Scientist: The target is fungal RPABC3, a subunit shared by RNA polymerases I, II and III. Its site spans strands, loops and a helix, and the binder is an antibody Fv.

Target: MSDPLLFDDTFTITAINSQKYDRVSRLSCTSSDSVTTFTLDINSELYPCAVGESVSMALASTLSLDGKEATGAKASWREVGAGEQTLANDYDYVCHGKVYRFEEAATQGNMAVFVSFGGLLLYLEGPYKKLAPLRIDYVYLLLKK

Starting antibody: VH: QVQLQESGPGLVKPSETLSLTCTVSGFSIRDYRWHWVRQAPGKGLEWLGVILFDGFALYNTPFTSRLTISVDTSKNQFSLKLSSVTAADTAVYYCARESDDDDFHWGQGTLVTVSS VL: EIVLTQSPDFQSVTPKEKVTITCRASQSVGSSLHWYQQKPDQSPKLLIKHASELLSGIPSRFSGSGSGTDFTLTINSLEAEDAATYYCQQIYPAPLTFGQGTKLEIK

The predicted pose of the binder on its target:
């Protein structure tokens, strides 16, 4: 049985940069050991955040609890929401996007990962070993406070 | 059991490109992280770089301008190309697999001599 | 880049005695340090991972300790077959680095 989580860690929100008219905020977050960081564009009306809060962040290949991706079958959000348990049930905020780029980060030995959620950006930076399960592919972003 | 086998020419002329391939048996190349390490005769071990499944690679700083590591998933192989070689590049070249539990499994190594 | 400095570079040791090899990192690596044994014309052989975890099949006379910047490989009651060169390796962060090696010989 494969693990649907490609990445997960707990972060502290260290900064929030808000845009007036788009209701989009850019969160800056640092893991407790300071080796992993991310910035995330997020709708602040849907997921209010404050500096100093802890947030669990995960990236998953599927929302299925057994980690399997159904080939040829397309689950709608309505079919998933019709009483079936998914990973989304355990989180406060879920977004579907695509990993589209890897780069060597400015910090030596770190990998940078870029994920787009319909024009909103997740930038994730950390040790290559921790980020290595990520592929150029679709992912779900999962947040929980 | 993991089996890694380095292959390529044992003799390379100065200024040319050193090219090696590591053939992987027993495991899918897609599932692990793949390293090249070298050892000059009578000297210590020197890490060259690592490559991931999607072709993302990290290189040791002195080699960033000359070294390319690549992966061919259809052949279950990964490769090293080192350009503009000199006598200082004479070494035994090892490929290695890094597993999720941080074990390293090494190939037998292949000596490459850079000489006119 | 994290520099690993081993001590000593060379040691000649009587069988059945205790051998201690040290590895010092230029900055903290936590427990992310491996120990290898390499005999002539052979690949490095992993003995200990994560500073202190002895790999399966490695004799119990080998042990590792330390964290942060100071690490020790110990061979209790040296055997003739332990004559080899020993390397420490830092496995996080990249670039991965090795100590310069410690050659052990039997008197």
């Amino acid at each position: 049985m494969s693990d649907p989580l490609l990445f997960d860690d707990t972060f502290t929100i260290t900064a929030i940069n808000s845009q007036k008219y788009d209701r989009v905020s850019r969160l800056s977050c640092t893991s407790s050991d300071s080796v992993t960081t991310f910035t995330l564009d997020i709708n602040s009306e849907l997921y209010p955040c404050a500096v100093g809060e802890s947030v669990s962040m995960a990236l998953a290949s599927t929302l299925s609890l057994d980690g399997k991706e159904a080939t040829g079958a397309k689950a709608s959000w309505r079919e998933v929401g019709a009483g079936e348990q998914t990973l989304a049930n355990d989180y406060d905020y879920v977004c579907h996007g695509k990993v589209y780029r890897f780069e060597e980060a400015a910090t030596q030995g770190n990998m940078a990962v870029f994920v787009s959620f319909g024009g909103l950006l997740l930038y994730l930076e950390g040790p290559y070993k921790k980020l290595a399960p990520l592929r150029i592919d679709y992912v779900y972003l999962l947040l929980k406070k | 059991q993991v089996q890694l086998q380095e292959s390529g020419p044992g003799l390379v002329k100065p200024s040319e490109t050193l090219s090696l391939t590591c053939t992987v048996s027993g495991f899918s190349i897609r599932d692990y992280r793949w390293h090249w390490v070298r050892q000059a005769p009578g000297k210590g071990l020197e890490w060259l770089g690592v490559i991931l499944f999607d072709g993302f690679a990290l290189y040791n700083t002195p080699f960033t301008s000359r070294l390319t590591i690549s992966v061919d998933t259809s052949k279950n192989q990964f490769s090293l190309k080192l350009s503009s070689v000199t006598a200082a590049d004479t070494a035994v070249y090892y490929c290695a697999r890094e597993s999720d539990d941080d074990d390293f499994h090494w190939g037998q190594g292949t000596l490459v001599t850079v000489s006119s | 880049e994290i520099v690993l400095t081993q001590s000593p570079d060379f040691q000649s040791v009587t069988p059945k005695e205790k051998v201690t090899i040290t590895c010092r990192a230029s900055q903290s690596v936590g427990s992310s340090l491996h120990w290898y044994q390499q005999k002539p014309d052979q690949s490095p052989k992993l003995l200990i991972k994560h500073a202190s975890e002895l790999l399966s099949g490695i004799p119990s006379r080998f042990s590792g300790s330390g964290s942060g910047t100071d690490f020790t490989l110990t061979i209790n009651s040296l055997e003739a077959e332990d004559a080899a060169t020993y390397y420490c390796q830092q496995i996080y962060p990249a670039p991965l680095t090795f100590g310069q090696g410690t050659k052990l010989e039997i008197k």

Colleague: All structures and binding effects here are predictions, not experimental findings. Numbering is sequential along each chain; H: and L: mark the antibody's heavy and light chains, and target residues have no prefix. Initially, several side chains surround Y128 on the helix, H:E98 and H:D102 form salt bridges with K129, and H:F56 lies against the strands.

Scientist: Would you call H:L58->Y with H:E98->R beneficial, detrimental or neutral?

Colleague: Strongly detrimental, by prediction. H:L58 was touching E104, G109 and Y128, while H:E98 bonded to Y128 and K129. The mutant cannot be placed reliably, but arginine may repel K129 where glutamate attracted it.

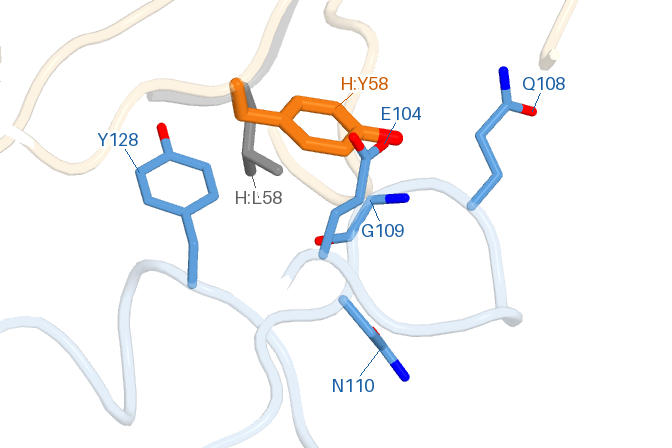
H:L58->Y is overlaid on the earlier pose, with the old side chain gray, the new one orange, and target residues including E104, G109 and Y128 blue. Here and below, any dashes link polar atoms that lie close in one sampled model; only those that persist from model to model count as bonds in the text.

Scientist: How's binding affected by H:F56->Y with L:Y92->K?

Colleague: Very negatively, the model predicts. H:F56 covered F102, E103, E104 and M111, and L:Y92 rested on P127. No dependable pose emerges. Burying a hydroxyl against the strands or losing the ring beside P127 could be responsible.

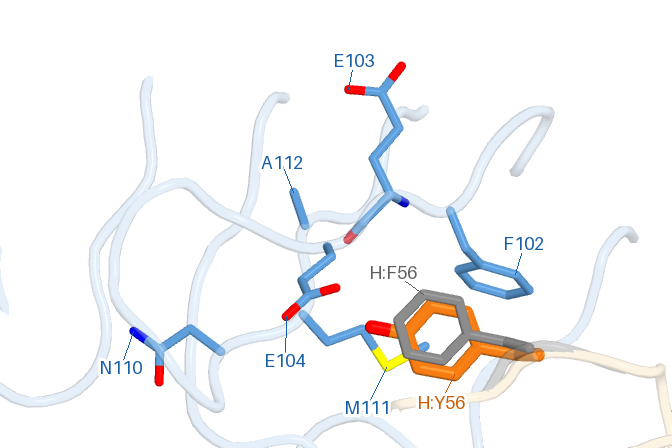
H:F56->Y is overlaid on the earlier pose near F102, E103, E104 and M111.

Scientist: Does H:F53->Y with L:Y92->H raise, lower or preserve binding?

Colleague: It's predicted to roughly preserve it. H:Y53 still lies against R135, and L:H92 keeps P127 while adding K129, although L:A94 loses G109. These rings seem to do similar jobs, and the start remains the best design so far.

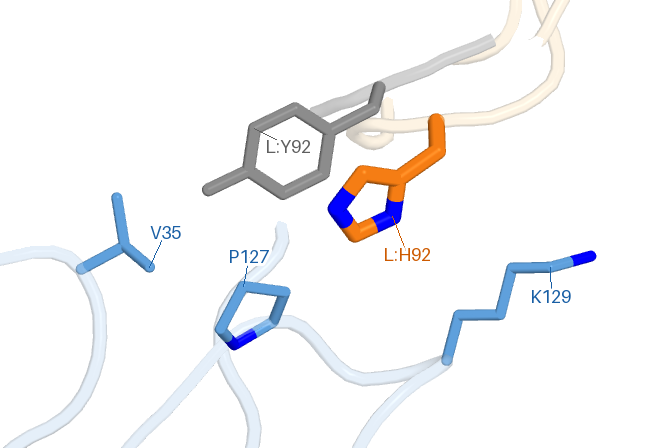
L:Y92->H is shown with V35, P127 and K129.

Scientist: How would you describe the impact of H:F53->S with L:Y92->F?

Colleague: Strongly positive in the prediction, making this the best design so far. In CDR-H2, H:S53 hydrogen-bonds to R135 where the ring only rested on it. In CDR-L3, L:F92 touches K129 as well as P127, and elsewhere H:L52 reaches Y128. Phenylalanine may suit the proline ring and lysine's hydrocarbon stem, but neither mutation can be credited alone. Both carry forward.

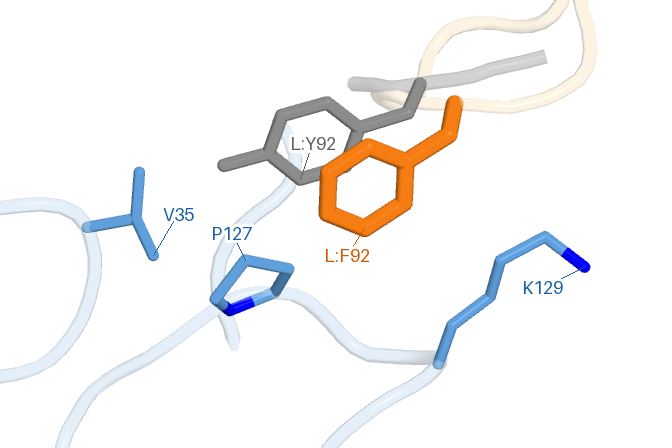
L:Y92->F is shown with V35, P127 and K129.

Scientist: Which label fits adding H:D54->Y and L:P93->R?

Colleague: Beneficial, by a large predicted margin. H:Y54 trades aspartate's contact with F102 for the loop residues R135 and I136. L:P93 had no lasting contact, whereas L:R93 lies along G109 and P127 and hydrogen-bonds to N110. The backbone of L:F92 also bonds to those of Y128 and K129, perhaps because removing proline lets CDR-L3 adjust. Although H:R33, H:V50 and H:L52 lose packing against Y128, this mutant becomes the best design so far.

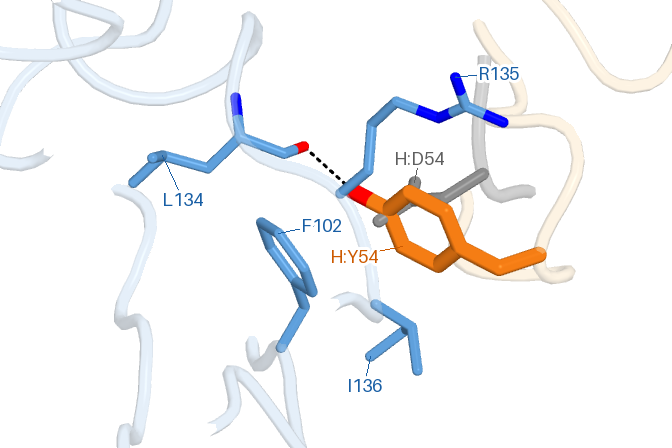
H:D54->Y is shown with F102, R135 and I136.

Scientist: From there, how's binding affected by H:L58->V with H:D102->L?

Colleague: Negatively, in the model. H:L58 spanned E104, M111 and Y128, but the shorter valine only grazes E104. In CDR-H3, uncharged H:L102 gives up the K129 salt bridge. Either loss could matter.

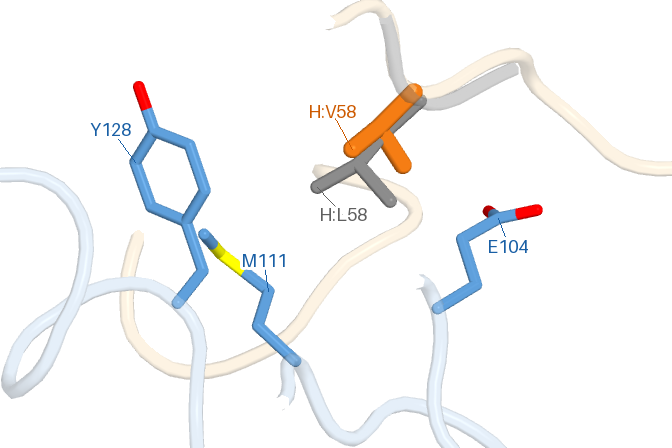
H:L58->V is shown with E104, M111 and Y128.

Scientist: Does H:R33->Q with H:D102->S raise, lower or preserve binding?

Colleague: It lowers predicted binding. In CDR-H1, H:Q33 keeps A132 but lacks arginine's hydrogen bond to Y128, and H:S102 merely brushes K129. H:E98 picks up a salt bridge to K129, apparently too little compensation when contacts with I136, M111 and P127 also go.

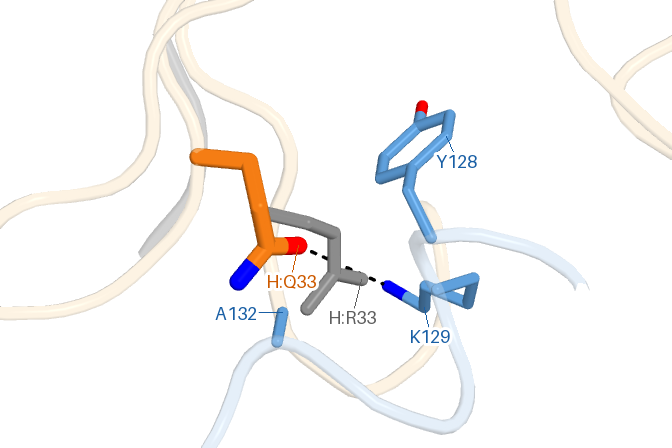
H:R33->Q is shown near Y128, K129 and A132, with the old binder overlaid on the new pose.

Scientist: What's the impact of H:L52->P with H:D102->E?

Colleague: Negative, going by the prediction. H:L52 only skimmed A132 and L134, and proline makes no stable contact. H:E102 keeps the K129 salt bridge and adds packing, so contacts hardly explain the decline. Proline might distort CDR-H2.

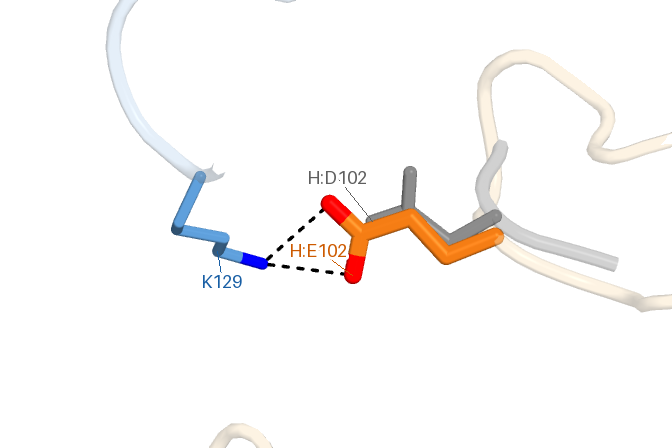
H:D102->E is shown with K129.

Scientist: Is L:R93->I with L:L96->F beneficial, detrimental or neutral?

Colleague: Markedly detrimental, as modelled. L:I93 retains G109 and P127 without the N110 hydrogen bond, L:F96 meets Y128 as leucine did, and H:L58 loses M111. Those changes seem small for such a drop. The larger ring may crowd Y128, or branched isoleucine may strain the loop.

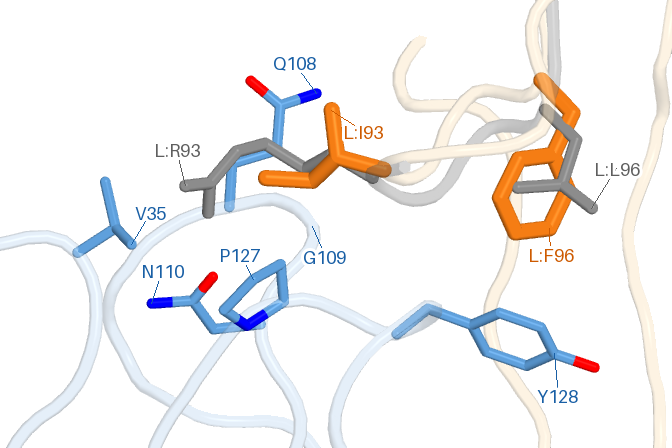
L:R93->I and L:L96->F are shown with G109, N110, P127 and Y128.

Scientist: How's binding affected by L:I91->D with L:R93->Y?

Colleague: It isn't much, according to the model. L:I91 had only glancing contact with Y128 and K129, whereas aspartate forms a salt bridge with K129. L:Y93 keeps G109 and P127 but loses the N110 bond, and L:F92 reaches K130. Gains may offset the loss, or that bond may matter little. Neither mutation is kept.

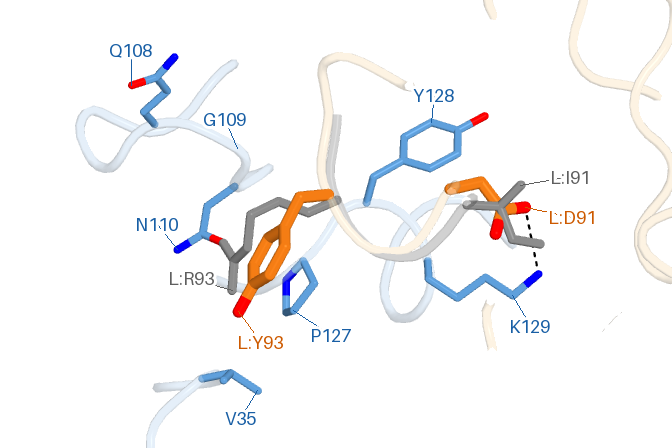
L:I91->D and L:R93->Y are shown with G109, N110, P127 and K129.

Scientist: Does binding rise, fall or hold with L:F92->Y and L:R93->P?

Colleague: It's predicted to fall sharply. Restoring these starting residues removes the backbone bonds to Y128 and K129, along with arginine's contacts at G109, N110 and P127. H:Y54 also loses I136. Since H:S53 and H:Y54 are still present, the light-chain pair appears important, probably through the loop's shape.

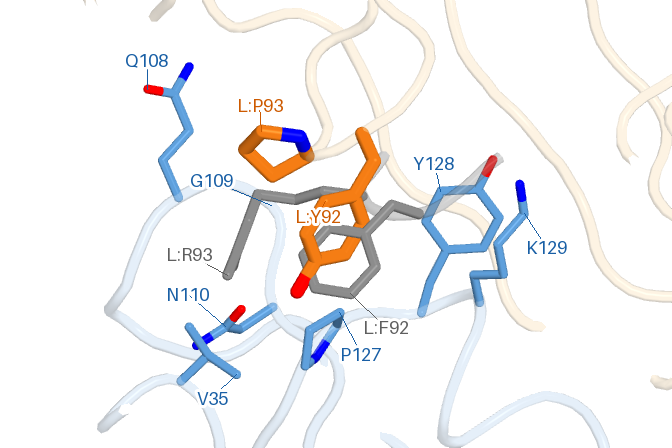
L:F92->Y and L:R93->P are shown with N110, P127, Y128 and K129.

Scientist: How would you describe the impact of H:D54's replacement changing again, H:Y54->E, together with L:R93->T?

Colleague: Negligible, the prediction suggests. H:E54 lets go of R135 and I136, and L:T93 keeps only G109, while H:D102 adds packing against K129. That tolerance hints that escaping proline at L:93 matters more than arginine's particular contacts. The best design so far is unchanged.

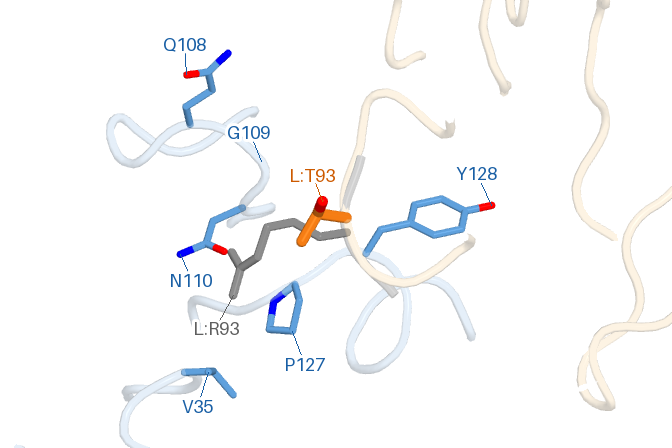
L:R93->T is shown with G109, N110 and P127.

Scientist: Which label would you give H:V50->F with L:I91->W?

Colleague: Detrimental, and heavily so in the model. H:V50 just reached Y128, and L:I91 grazed Y128 and K129. The mutant has no trustworthy pose, so I can only infer that there is too little room for both large rings beside the helix.

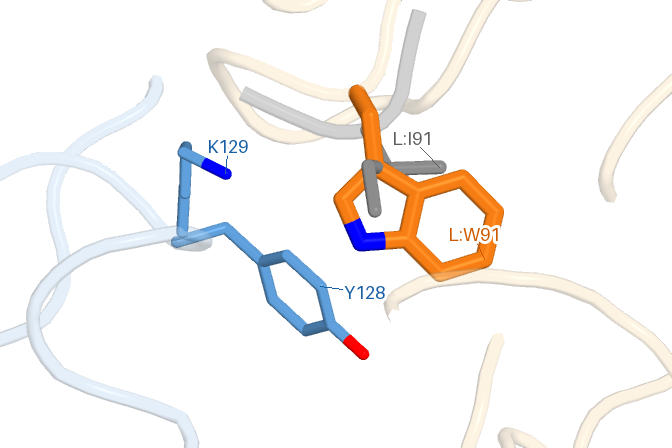
L:I91->W is shown with Y128 and K129.

Scientist: How does binding respond to H:V50->I with L:R93->Y?

Colleague: Hardly at all, as computed. The slightly larger H:I50 settles against Y128, but H:L58 loses its own contact there. L:Y93 again keeps G109 and P127 without bonding to N110. Packing seems merely redistributed, and neither mutation carries forward.

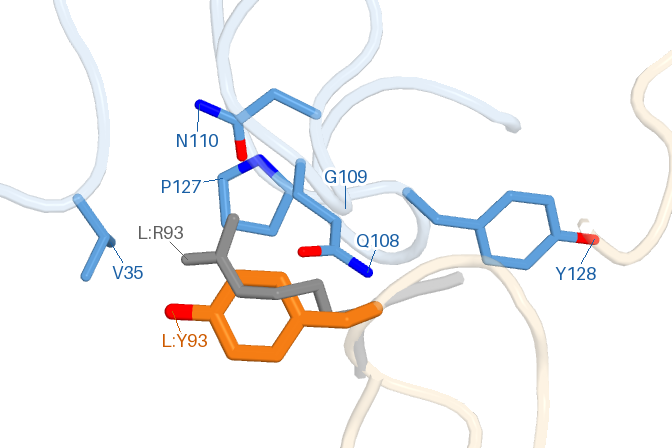
L:R93->Y is shown with G109, N110 and P127.

Scientist: Does H:L58->Y with L:I91->V raise, lower or preserve binding?

Colleague: It's expected to lower it. H:Y58 keeps E104 and M111 and hydrogen-bonds to the G109 backbone, but loses Y128. L:V91 stays as marginal to Y128 and K129 as isoleucine was. Leucine may fit better between strands and helix, though its effect isn't isolated.

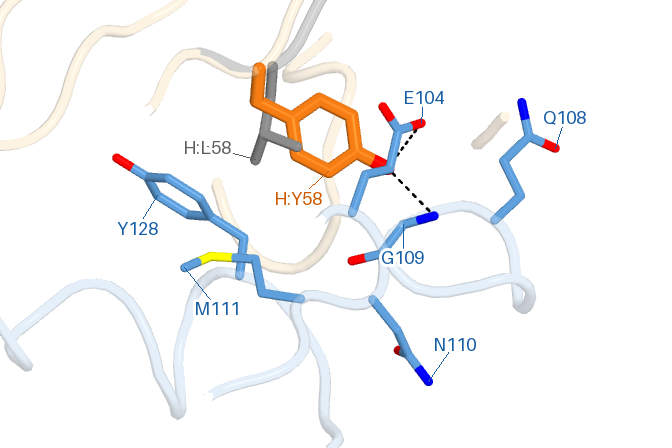
H:L58->Y is shown with E104, G109, M111 and Y128.

Scientist: Which design ranks highest overall?

Colleague: The one carrying H:F53->S, H:D54->Y, L:Y92->F and L:P93->R. Its interface is confidently modelled, and its predicted binding is far better than the start's.

Its sequence: VH: QVQLQESGPGLVKPSETLSLTCTVSGFSIRDYRWHWVRQAPGKGLEWLGVILSYGFALYNTPFTSRLTISVDTSKNQFSLKLSSVTAADTAVYYCARESDDDDFHWGQGTLVTVSS VL: EIVLTQSPDFQSVTPKEKVTITCRASQSVGSSLHWYQQKPDQSPKLLIKHASELLSGIPSRFSGSGSGTDFTLTINSLEAEDAATYYCQQIFRAPLTFGQGTKLEIK

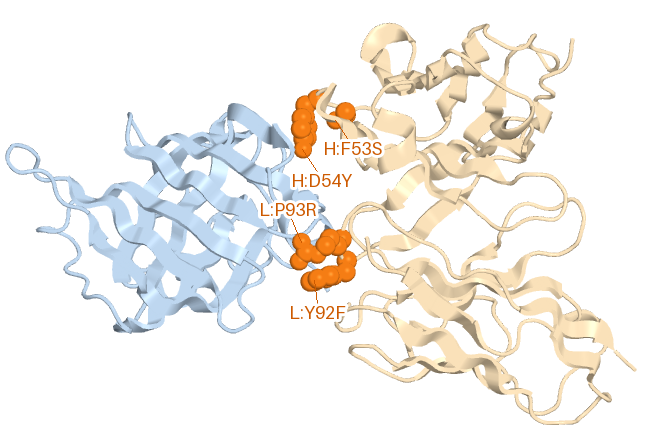
The final complex shows the target in pale blue and the binder in pale orange, with side chains that differ from the start as orange spheres.

Scientist: So what does this target want from a binder?

Colleague: The predictions favor a close fit around Y128 and K129. H:R33, H:H35 and H:E98 hydrogen-bond to Y128, leucines at H:58 and L:96 flank it, and aspartate at H:102 pairs with K129. Phenylalanine at H:56 covers the strands, while another at L:92 meets P127 and K129 and bonds backbone to backbone with the helix.

Near R135, the favored design has serine at H:53 and tyrosine at H:54, though glutamate at H:54 is tolerated in the pairing tried. So are tyrosine and threonine in place of arginine at L:93.

The predictions argue against proline at L:93 or H:52, large rings at H:50, L:91 or L:96, positive charge at H:98 or L:92, and replacing H:F56, H:L58 or H:D102. Because mutations come in pairs, each single-position preference remains an inference.